# Varying a minibinder against ribosomal protein uS15

The starting design is a 91-residue minibinder that lays its second and third helices across a helical face of the small ribosomal subunit protein uS15.

Target sequence: MSITPERKQEMIKDYATKEGDTGSPEVQVAILTERITNLTEHFKIHKKDNHSRRGLLMMVSQRRRLLDYLKGKNVKRYEDLIGRLGIRK

Starting binder sequence: DPYEEGEAIVREVAREEGIEDDLAEQFIMIVKFFLAAKDEEPSGDDIRTLAAIFKGDEDALRLARKLAERLAEHGFKRAGRRMRRLYEALQ

Co-folded model of the target and the binder:
Amino acid sequence: MSITPERKQEMIKDYATKEGDTGSPEVQVAILTERITNLTEHFKIHKKDNHSRRGLLMMVSQRRRLLDYLKGKNVKRYEDLIGRLGIRK
Amino acid sequence: DPYEEGEAIVREVAREEGIEDDLAEQFIMIVKFFLAAKDEEPSGDDIRTLAAIFKGDEDALRLARKLAERLAEHGFKRAGRRMRRLYEALQ
Repeated sequence: MSITPERKQEMIKDYATKEGDTGSPEVQVAILTERITNLTEHFKIHKKDNHSRRGLLMMVSQRRRLLDYLKGKNVKRYEDLIGRLGIRK
Repeated sequence: DPYEEGEAIVREVAREEGIEDDLAEQFIMIVKFFLAAKDEEPSGDDIRTLAAIFKGDEDALRLARKLAERLAEHGFKRAGRRMRRLYEALQ
């Protein structure tokens, strides 16, 4: 499932690291996390939707890459982000 | 190329176990994810999300178990360990 444009703008505002930020790791990971949650619930109902399954696998992979990038760049920002999103190691 | 080796391992095991191509391709994506993670362990949330995709699928459970062993045998010890974590979450 996708997120609404209104929800996406809310998340951009909430996770922006500076005014106008629409693409930082924090914003991208936050959006991916919500999409992953939504698609995981969708898949529990529609288990034979191979397109959604592949999309979920791709988003998990992309989120990990962004988190690893952020951790390498600034451990404090990384730790703050995973705490806010509830992503447990 | 480790990604090509990982893909070949999955296809070989899937063939041995009589597992359909669609499931094999999905596990190729998972193995590539585990290979790409290098020193950074996939999070527990990542493992739980992957497990939710395949929970209750007997073929996936069998494939995960066999791949954990086969990846380690081919020298991919970290990917094998990560696949073992997925297998344990599927049980």

The binder covers a hydrophobic strip formed by target Leu56, Leu57 and Val60, which is flanked by Arg53, Arg63 and Arg64. The start of binder helix 3 also hydrogen-bonds to the backbone of the target's tail, at Arg88 and Lys89. All structures and binding effects here are model predictions, so experiments might show something different.

Each step is compared with the working design, the best so far, which at first is the starting design.

## Step 1: Phe33Val, Asp46Phe and Ile53Phe

Binder Phe33, on helix 2, rests against target Val60, Ser61 and Arg64. On binder helix 3, Asp46 forms salt bridges with target Arg63 and Arg64, while Ile53 sits among target Phe43, Arg53, Leu56 and Leu57. With all three replaced, predicted binding is far weaker. The model cannot place the variant reliably; lost packing, lost charge pairing and crowding could each contribute.

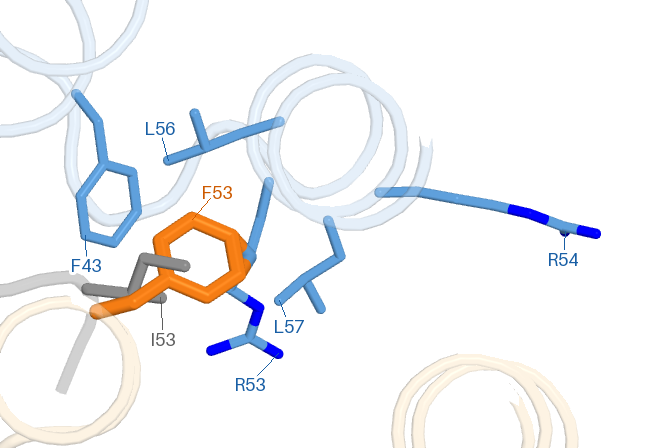
Ile53Phe beside target Phe43, Arg53, Leu56 and Leu57, with the old side chain gray, the new one orange and target residues blue. In every panel, a dashed line is a polar contact in that particular model; the description keeps to bonds found in a majority of the models.

## Step 2: Asp46Leu

Leucine replaces binder Asp46, which touches target Val60 and pairs with Arg63 and Arg64. The variant is predicted to bind worse. Its pose is uncertain, but a neutral side chain presumably leaves those arginines short of a countercharge.

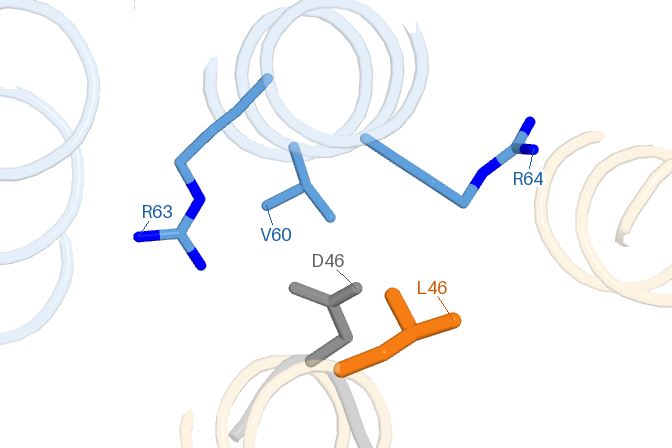
Asp46Leu with target Val60, Arg63 and Arg64.

## Step 3: Phe33Met, Asp46Arg and Ile53Trp

The binder's ring over target Val60 becomes a flexible chain, its acid facing target Arg63 and Arg64 turns basic, and its isoleucine beside target Phe43 becomes tryptophan. Predicted affinity is much lower. No dependable pose emerges. Charge repulsion and excess bulk are plausible causes, though they cannot be separated.

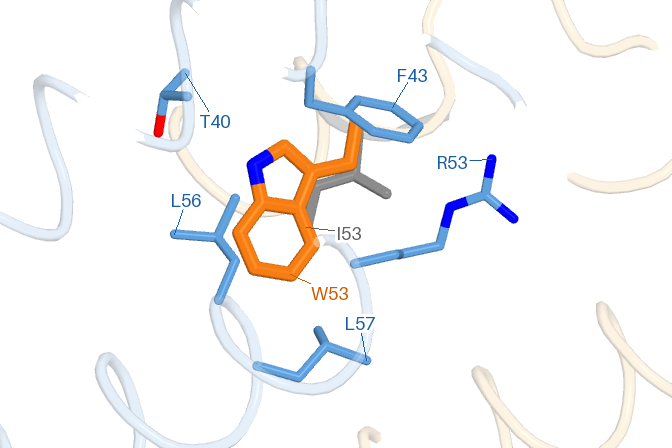
Ile53Trp, laid onto the earlier design's pose, near target Thr40, Phe43 and Leu56.

## Step 4: Gln26Tyr and Asp45Tyr

Binder Gln26, on helix 2, hydrogen-bonds to target Arg53 and touches Leu57; binder Asp45 hydrogen-bonds to the backbone of target Arg88. With tyrosine at both, the design is less likely to bind, by the model. The new contacts are unresolved, but the rings may be unable to reproduce those bonds.

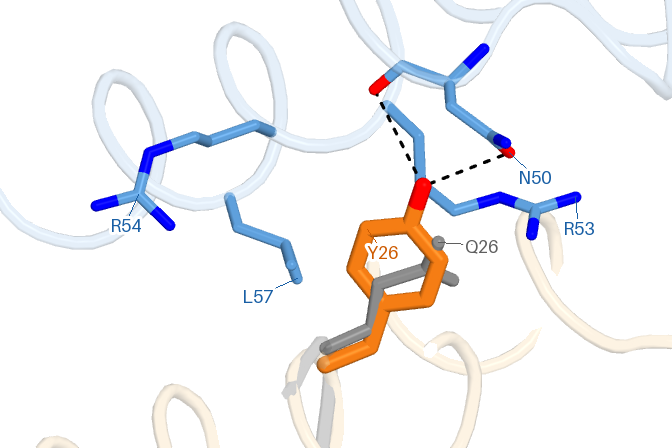
Gln26Tyr among target Asn50, Arg53, Arg54 and Leu57.

## Step 5: Asp22Tyr, Met29Gln and Arg48Asp

In the binder, Asp22 hydrogen-bonds to target Asn50, Met29 lies on target Leu57, and Arg48 sits near the like charge of target Arg88. Replacing them lowers predicted affinity and leaves the placement uncertain. Any relief of repulsion may be outweighed by losing the hydrogen bond or putting an amide against the leucine.

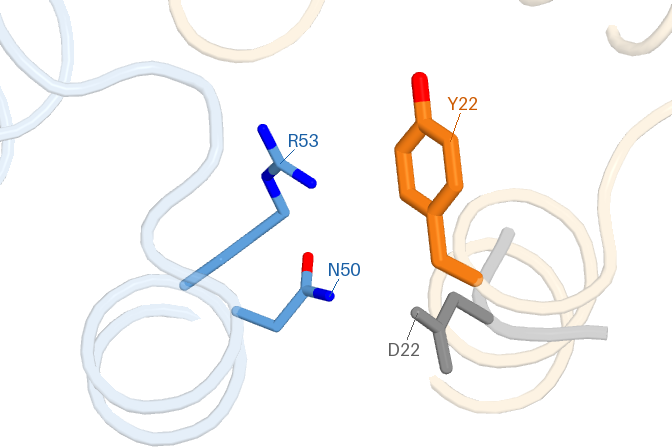
Asp22Tyr next to target Asn50 and Arg53.

## Step 6: Glu25Arg and Glu41Leu

These binder glutamates lie at the rim, Glu25 grazing target Arg54 and Glu41 grazing target Arg64. Predicted binding is weaker after the replacements, and no clear pose results. Such marginal contacts explain little, though removing negative charge probably suits this basic surface poorly.

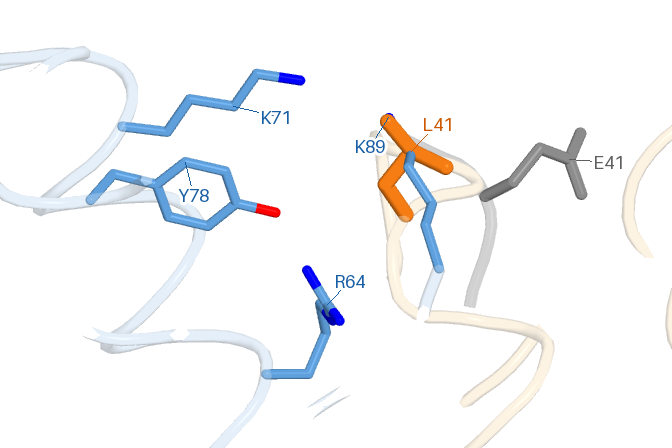
Glu41Leu, laid onto the earlier design's pose, with target Arg64, Lys71, Tyr78 and Lys89.

## Step 7: Ile53Gln

Glutamine takes the place of binder Ile53 against target Phe43, Arg53, Leu56 and Leu57. This variant is predicted to bind worse. The model settles on no arrangement, but an amide would likely shed water here without finding good hydrogen-bond partners.

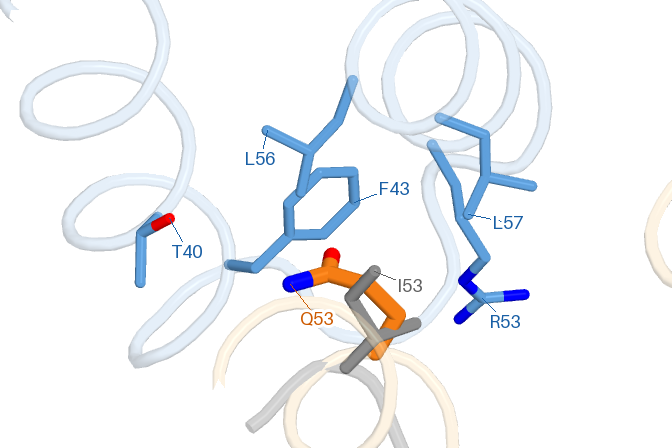
Ile53Gln among target Thr40, Phe43, Arg53, Leu56 and Leu57.

## Step 8: Ile53Phe and Lys55Tyr

Aromatic rings replace binder Ile53, on the hydrophobic strip, and binder Lys55, a loop residue that just brushes target Lys47. By the model, binding is far less likely. There is no trustworthy pose to inspect. Ile53Phe also features in step 1, which suggests crowding, although neither step isolates it.

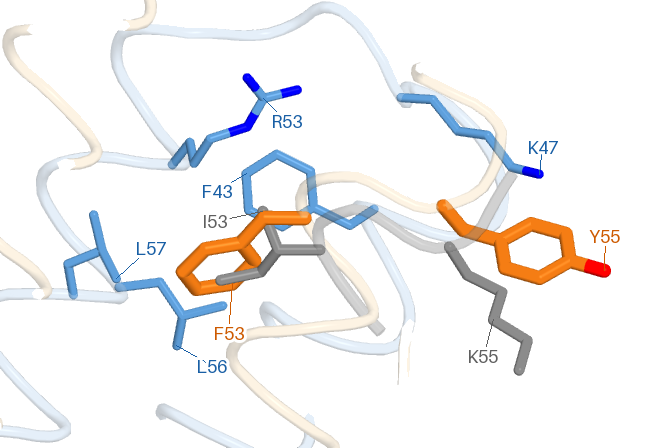
Ile53Phe and Lys55Tyr with target Phe43, Lys47, Arg53 and Leu56.

## Step 9: Glu25Asp

Binder Glu25, in glancing contact with target Arg54, is shortened by a methylene. Predicted affinity is about the same, and the replacement is not kept. Aspartate does form a salt bridge with that arginine, but a pair at the rim, competing with water, may be worth little.

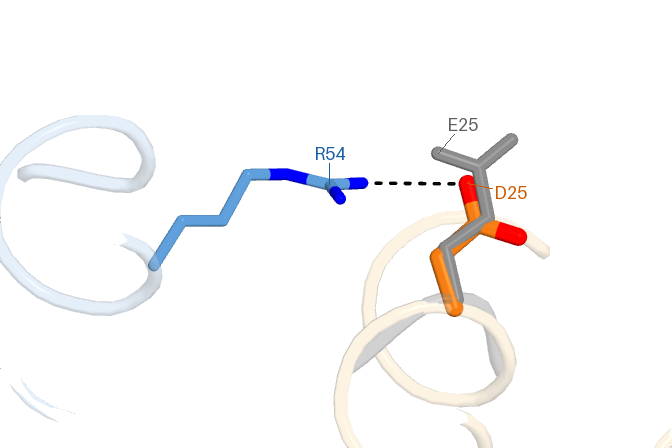
Glu25Asp beside target Arg54.

## Step 10: Asp45Gly

Glycine removes the binder side chain that hydrogen-bonds to the backbone of target Arg88. Predicted binding is essentially unchanged, so Asp45 stays. The glycine only skims the target's tail, and binder Thr49 loses its contact with target Leu56. The aspartate's hydrogen bond appears dispensable in this setting.

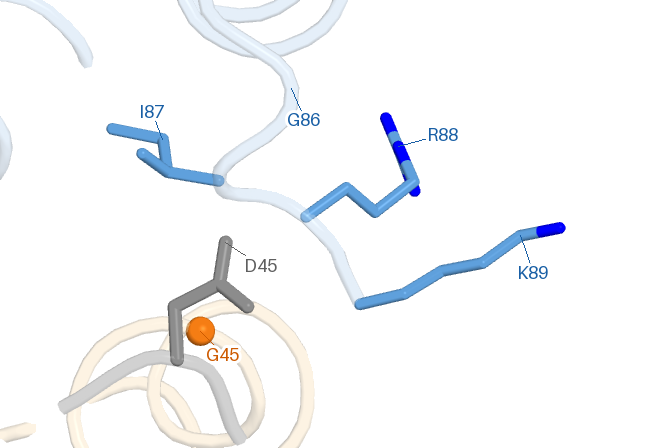
Asp45Gly along target Gly86, Ile87, Arg88 and Lys89.

## Step 11: Met29Trp, Arg48Gln and Ala52Tyr

In the binder, Met29 covers target Leu57, Arg48 lies near target Arg88, and Ala52 scarcely reaches target Thr40 and Phe43. Together the replacements give lower predicted affinity. The variant's position is ill defined; the large new rings may hold the helices off the target.

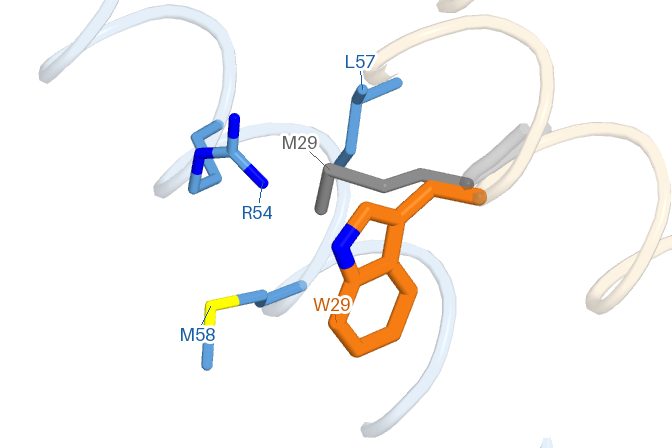
Met29Trp facing target Arg54, Leu57 and Met58.

## Step 12: Gln26Asn and Ile53Trp

Binder Gln26, which hydrogen-bonds to target Arg53, gets shorter, while binder Ile53, beside target Phe43 and Leu56, gets much larger. The design is predicted to bind worse. Without a reliable pose, the guess is that asparagine falls short, tryptophan overfills the space, or both.

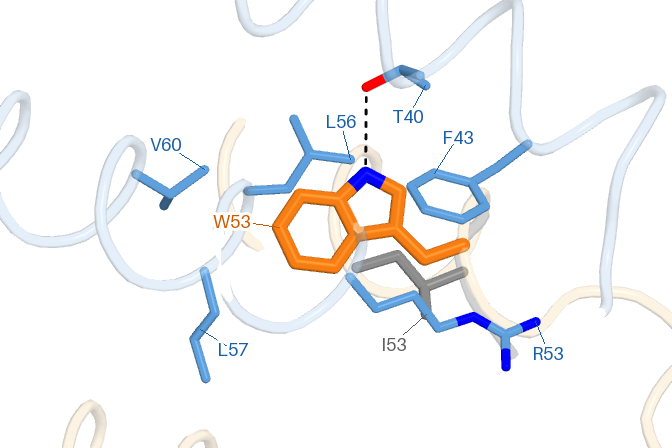
Ile53Trp with target Phe43, Arg53, Leu56, Leu57 and Val60.

## Step 13: Gln26Tyr, Met29His and Phe33Tyr

These replacements run along binder helix 2, where Gln26 and Met29 share target Leu57 and Phe33 covers target Val60. Predicted binding weakens, and the model offers no firm placement. Polar-edged rings may fit the hydrophobic strip poorly, though no single replacement can be blamed.

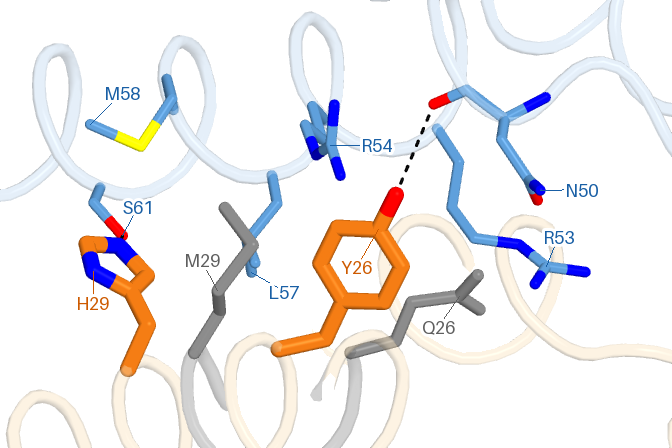
Gln26Tyr and Met29His near target Asn50, Arg53, Arg54 and Leu57.

## Step 14: Met29Gly

Binder Met29 loses the whole side chain that lies on target Leu57. The variant is less likely to bind, by the model. Its contacts cannot be read with confidence, but glycine probably uncovers the leucine and may loosen helix 2.

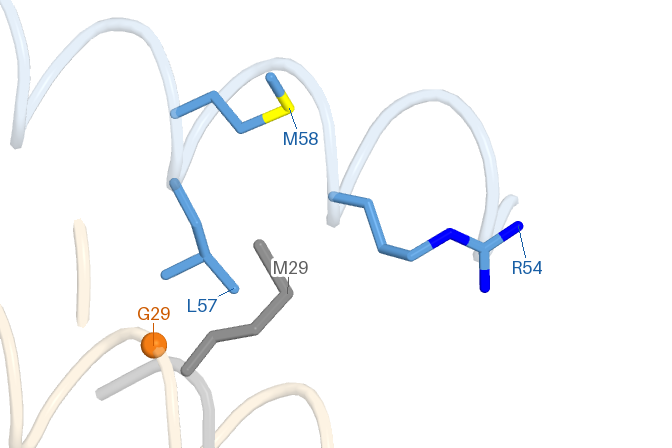
Met29Gly opposite target Arg54, Leu57 and Met58.

## Step 15: Glu40Ser and Pro42Glu

At the start of helix 3, binder Glu40 pairs with target Lys71 but also lies close to the target's acidic Asp68. Binder Pro42 has no consistent contact. With both replaced, predicted affinity is higher, and this becomes the working design.

Binder Glu42 hydrogen-bonds to target Tyr78, lies against target Lys89 and bonds through its backbone to target Arg64, while binder Ser40 hardly meets target Lys71. The backbone bond with target Arg88 shifts from binder Gly44 to Asp45, and binder Ile53 loses touch with target Phe43. The gain could reflect the new contacts, less repulsion from target Asp68, or both.

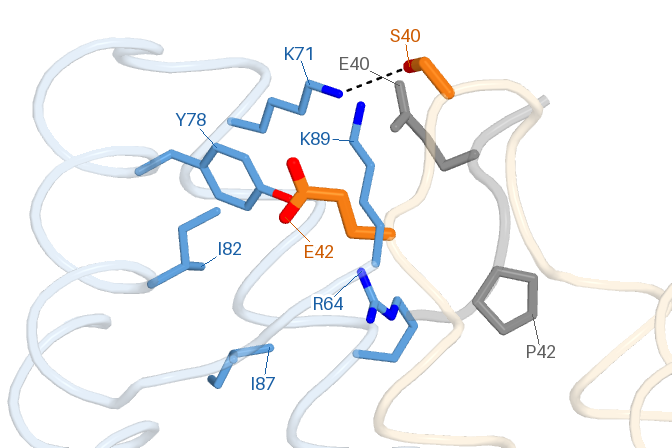
Glu40Ser and Pro42Glu, with the old binder laid onto the new pose, near target Arg64, Lys71, Tyr78 and Lys89.

## Step 16: Ile53Ala

Binder Ile53, now touching target Arg53 and Leu56, is trimmed to a methyl group. The variant is predicted to bind far better and is carried forward.

Binder Ala53 fits against target Phe43, and its backbone hydrogen-bonds to target Arg53. Packing also appears elsewhere: binder Asp22, Leu50 and Asp57 meet target Asn50, Val60 and Lys48, respectively. A small side chain probably lets helix 3 seat more closely. That would fit the weaker predictions for every variant with glutamine, phenylalanine or tryptophan here.

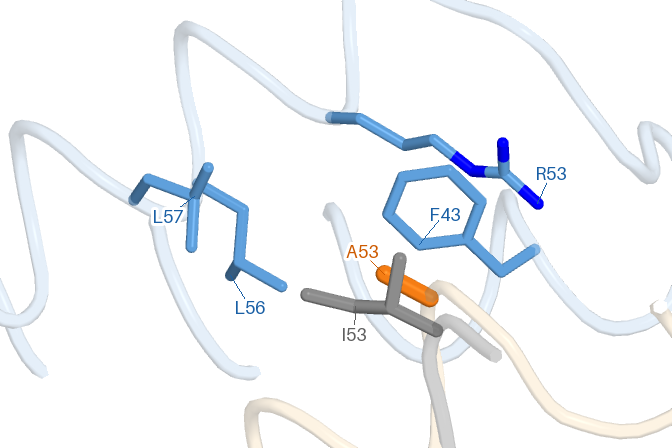
Ile53Ala among target Phe43, Arg53, Leu56 and Leu57.

## Step 17: Thr49Ile

Binder Thr49, resting on target Leu56 from helix 3, becomes the more hydrophobic isoleucine. Predicted affinity hardly moves, so threonine remains. Isoleucine additionally reaches target Ile36, but binder Leu50 comes off target Val60, and the two changes may cancel.

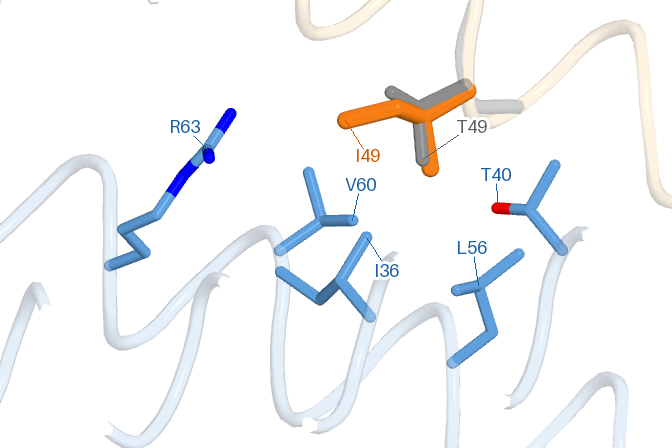
Thr49Ile with target Ile36, Thr40, Leu56 and Val60.

## Step 18: Asp22Glu, Ser40Glu and Ser43Leu

In the working design, Asp22 hydrogen-bonds to target Asn50, the backbone of Ser40 bonds to target Lys71, and Ser43 makes no lasting contact. Predicted binding is stronger with the replacements, and all three are kept.

Binder Glu22 gives up the hydrogen bond but still touches target Asn50 and forms a salt bridge with target Arg54. Binder Leu43 lies along target Arg64, whereas the restored Glu40 finds no regular partner. Nearby, the backbone of binder Lys38 bonds to target Asp68, binder Asp39 pairs with target Lys71, and binder Glu42 settles against target Tyr78. Added charge pairing and packing likely help, but the credit cannot be divided.

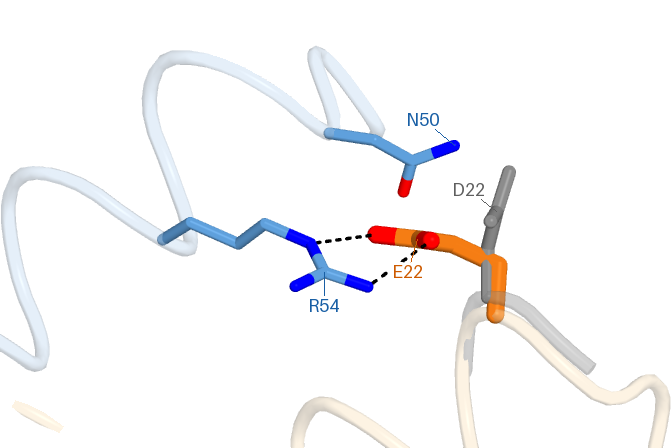
Asp22Glu beside target Asn50 and Arg54.

## The final design and what uS15 wants

The best design overall is that of step 18, predicted to bind far better than the start. It carries Asp22Glu, Pro42Glu, Ser43Leu and Ile53Ala, with position 40 back at glutamate.

Final binder sequence: DPYEEGEAIVREVAREEGIEDELAEQFIMIVKFFLAAKDEEELGDDIRTLAAAFKGDEDALRLARKLAERLAEHGFKRAGRRMRRLYEALQ

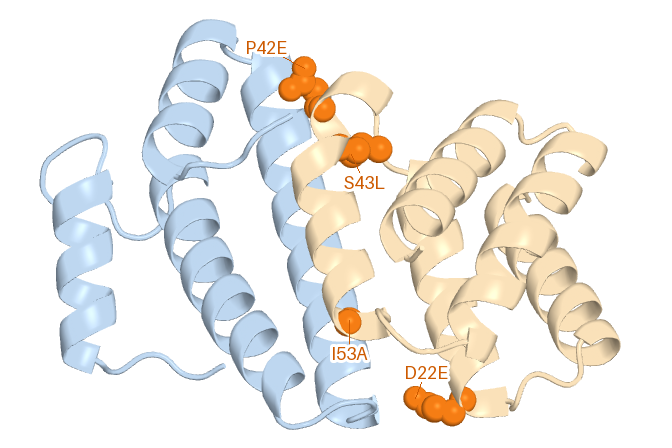
The final complex, with the target pale blue, the binder pale orange and side chains that differ from the start as orange spheres.

The predictions favor a closely fitted hydrophobic center. Binder Met29 and Ile30 cover target Leu57, binder Phe33 and Leu50 cover target Val60, and either threonine or isoleucine at binder position 49 meets target Leu56. Binder position 53 does best with little bulk, as alanine against target Phe43.

Around this center, they favor acids facing the target's basic residues: binder Asp46 for target Arg63 and Arg64 and, on evidence from combined replacements, binder Glu22 for target Arg54 and binder Glu42 among target Lys71, Tyr78 and Lys89. Binder Gln26 supplies hydrogen bonds to target Asn50 and Arg53, while the backbone of binder Asp45 holds the target's tail.

They disfavor removing the charge at binder position 46, stripping the side chain from 29, or placing glutamine at 53. Less certainly, they argue against aromatic rings at binder positions 26, 29 and 53, and against a more positive rim.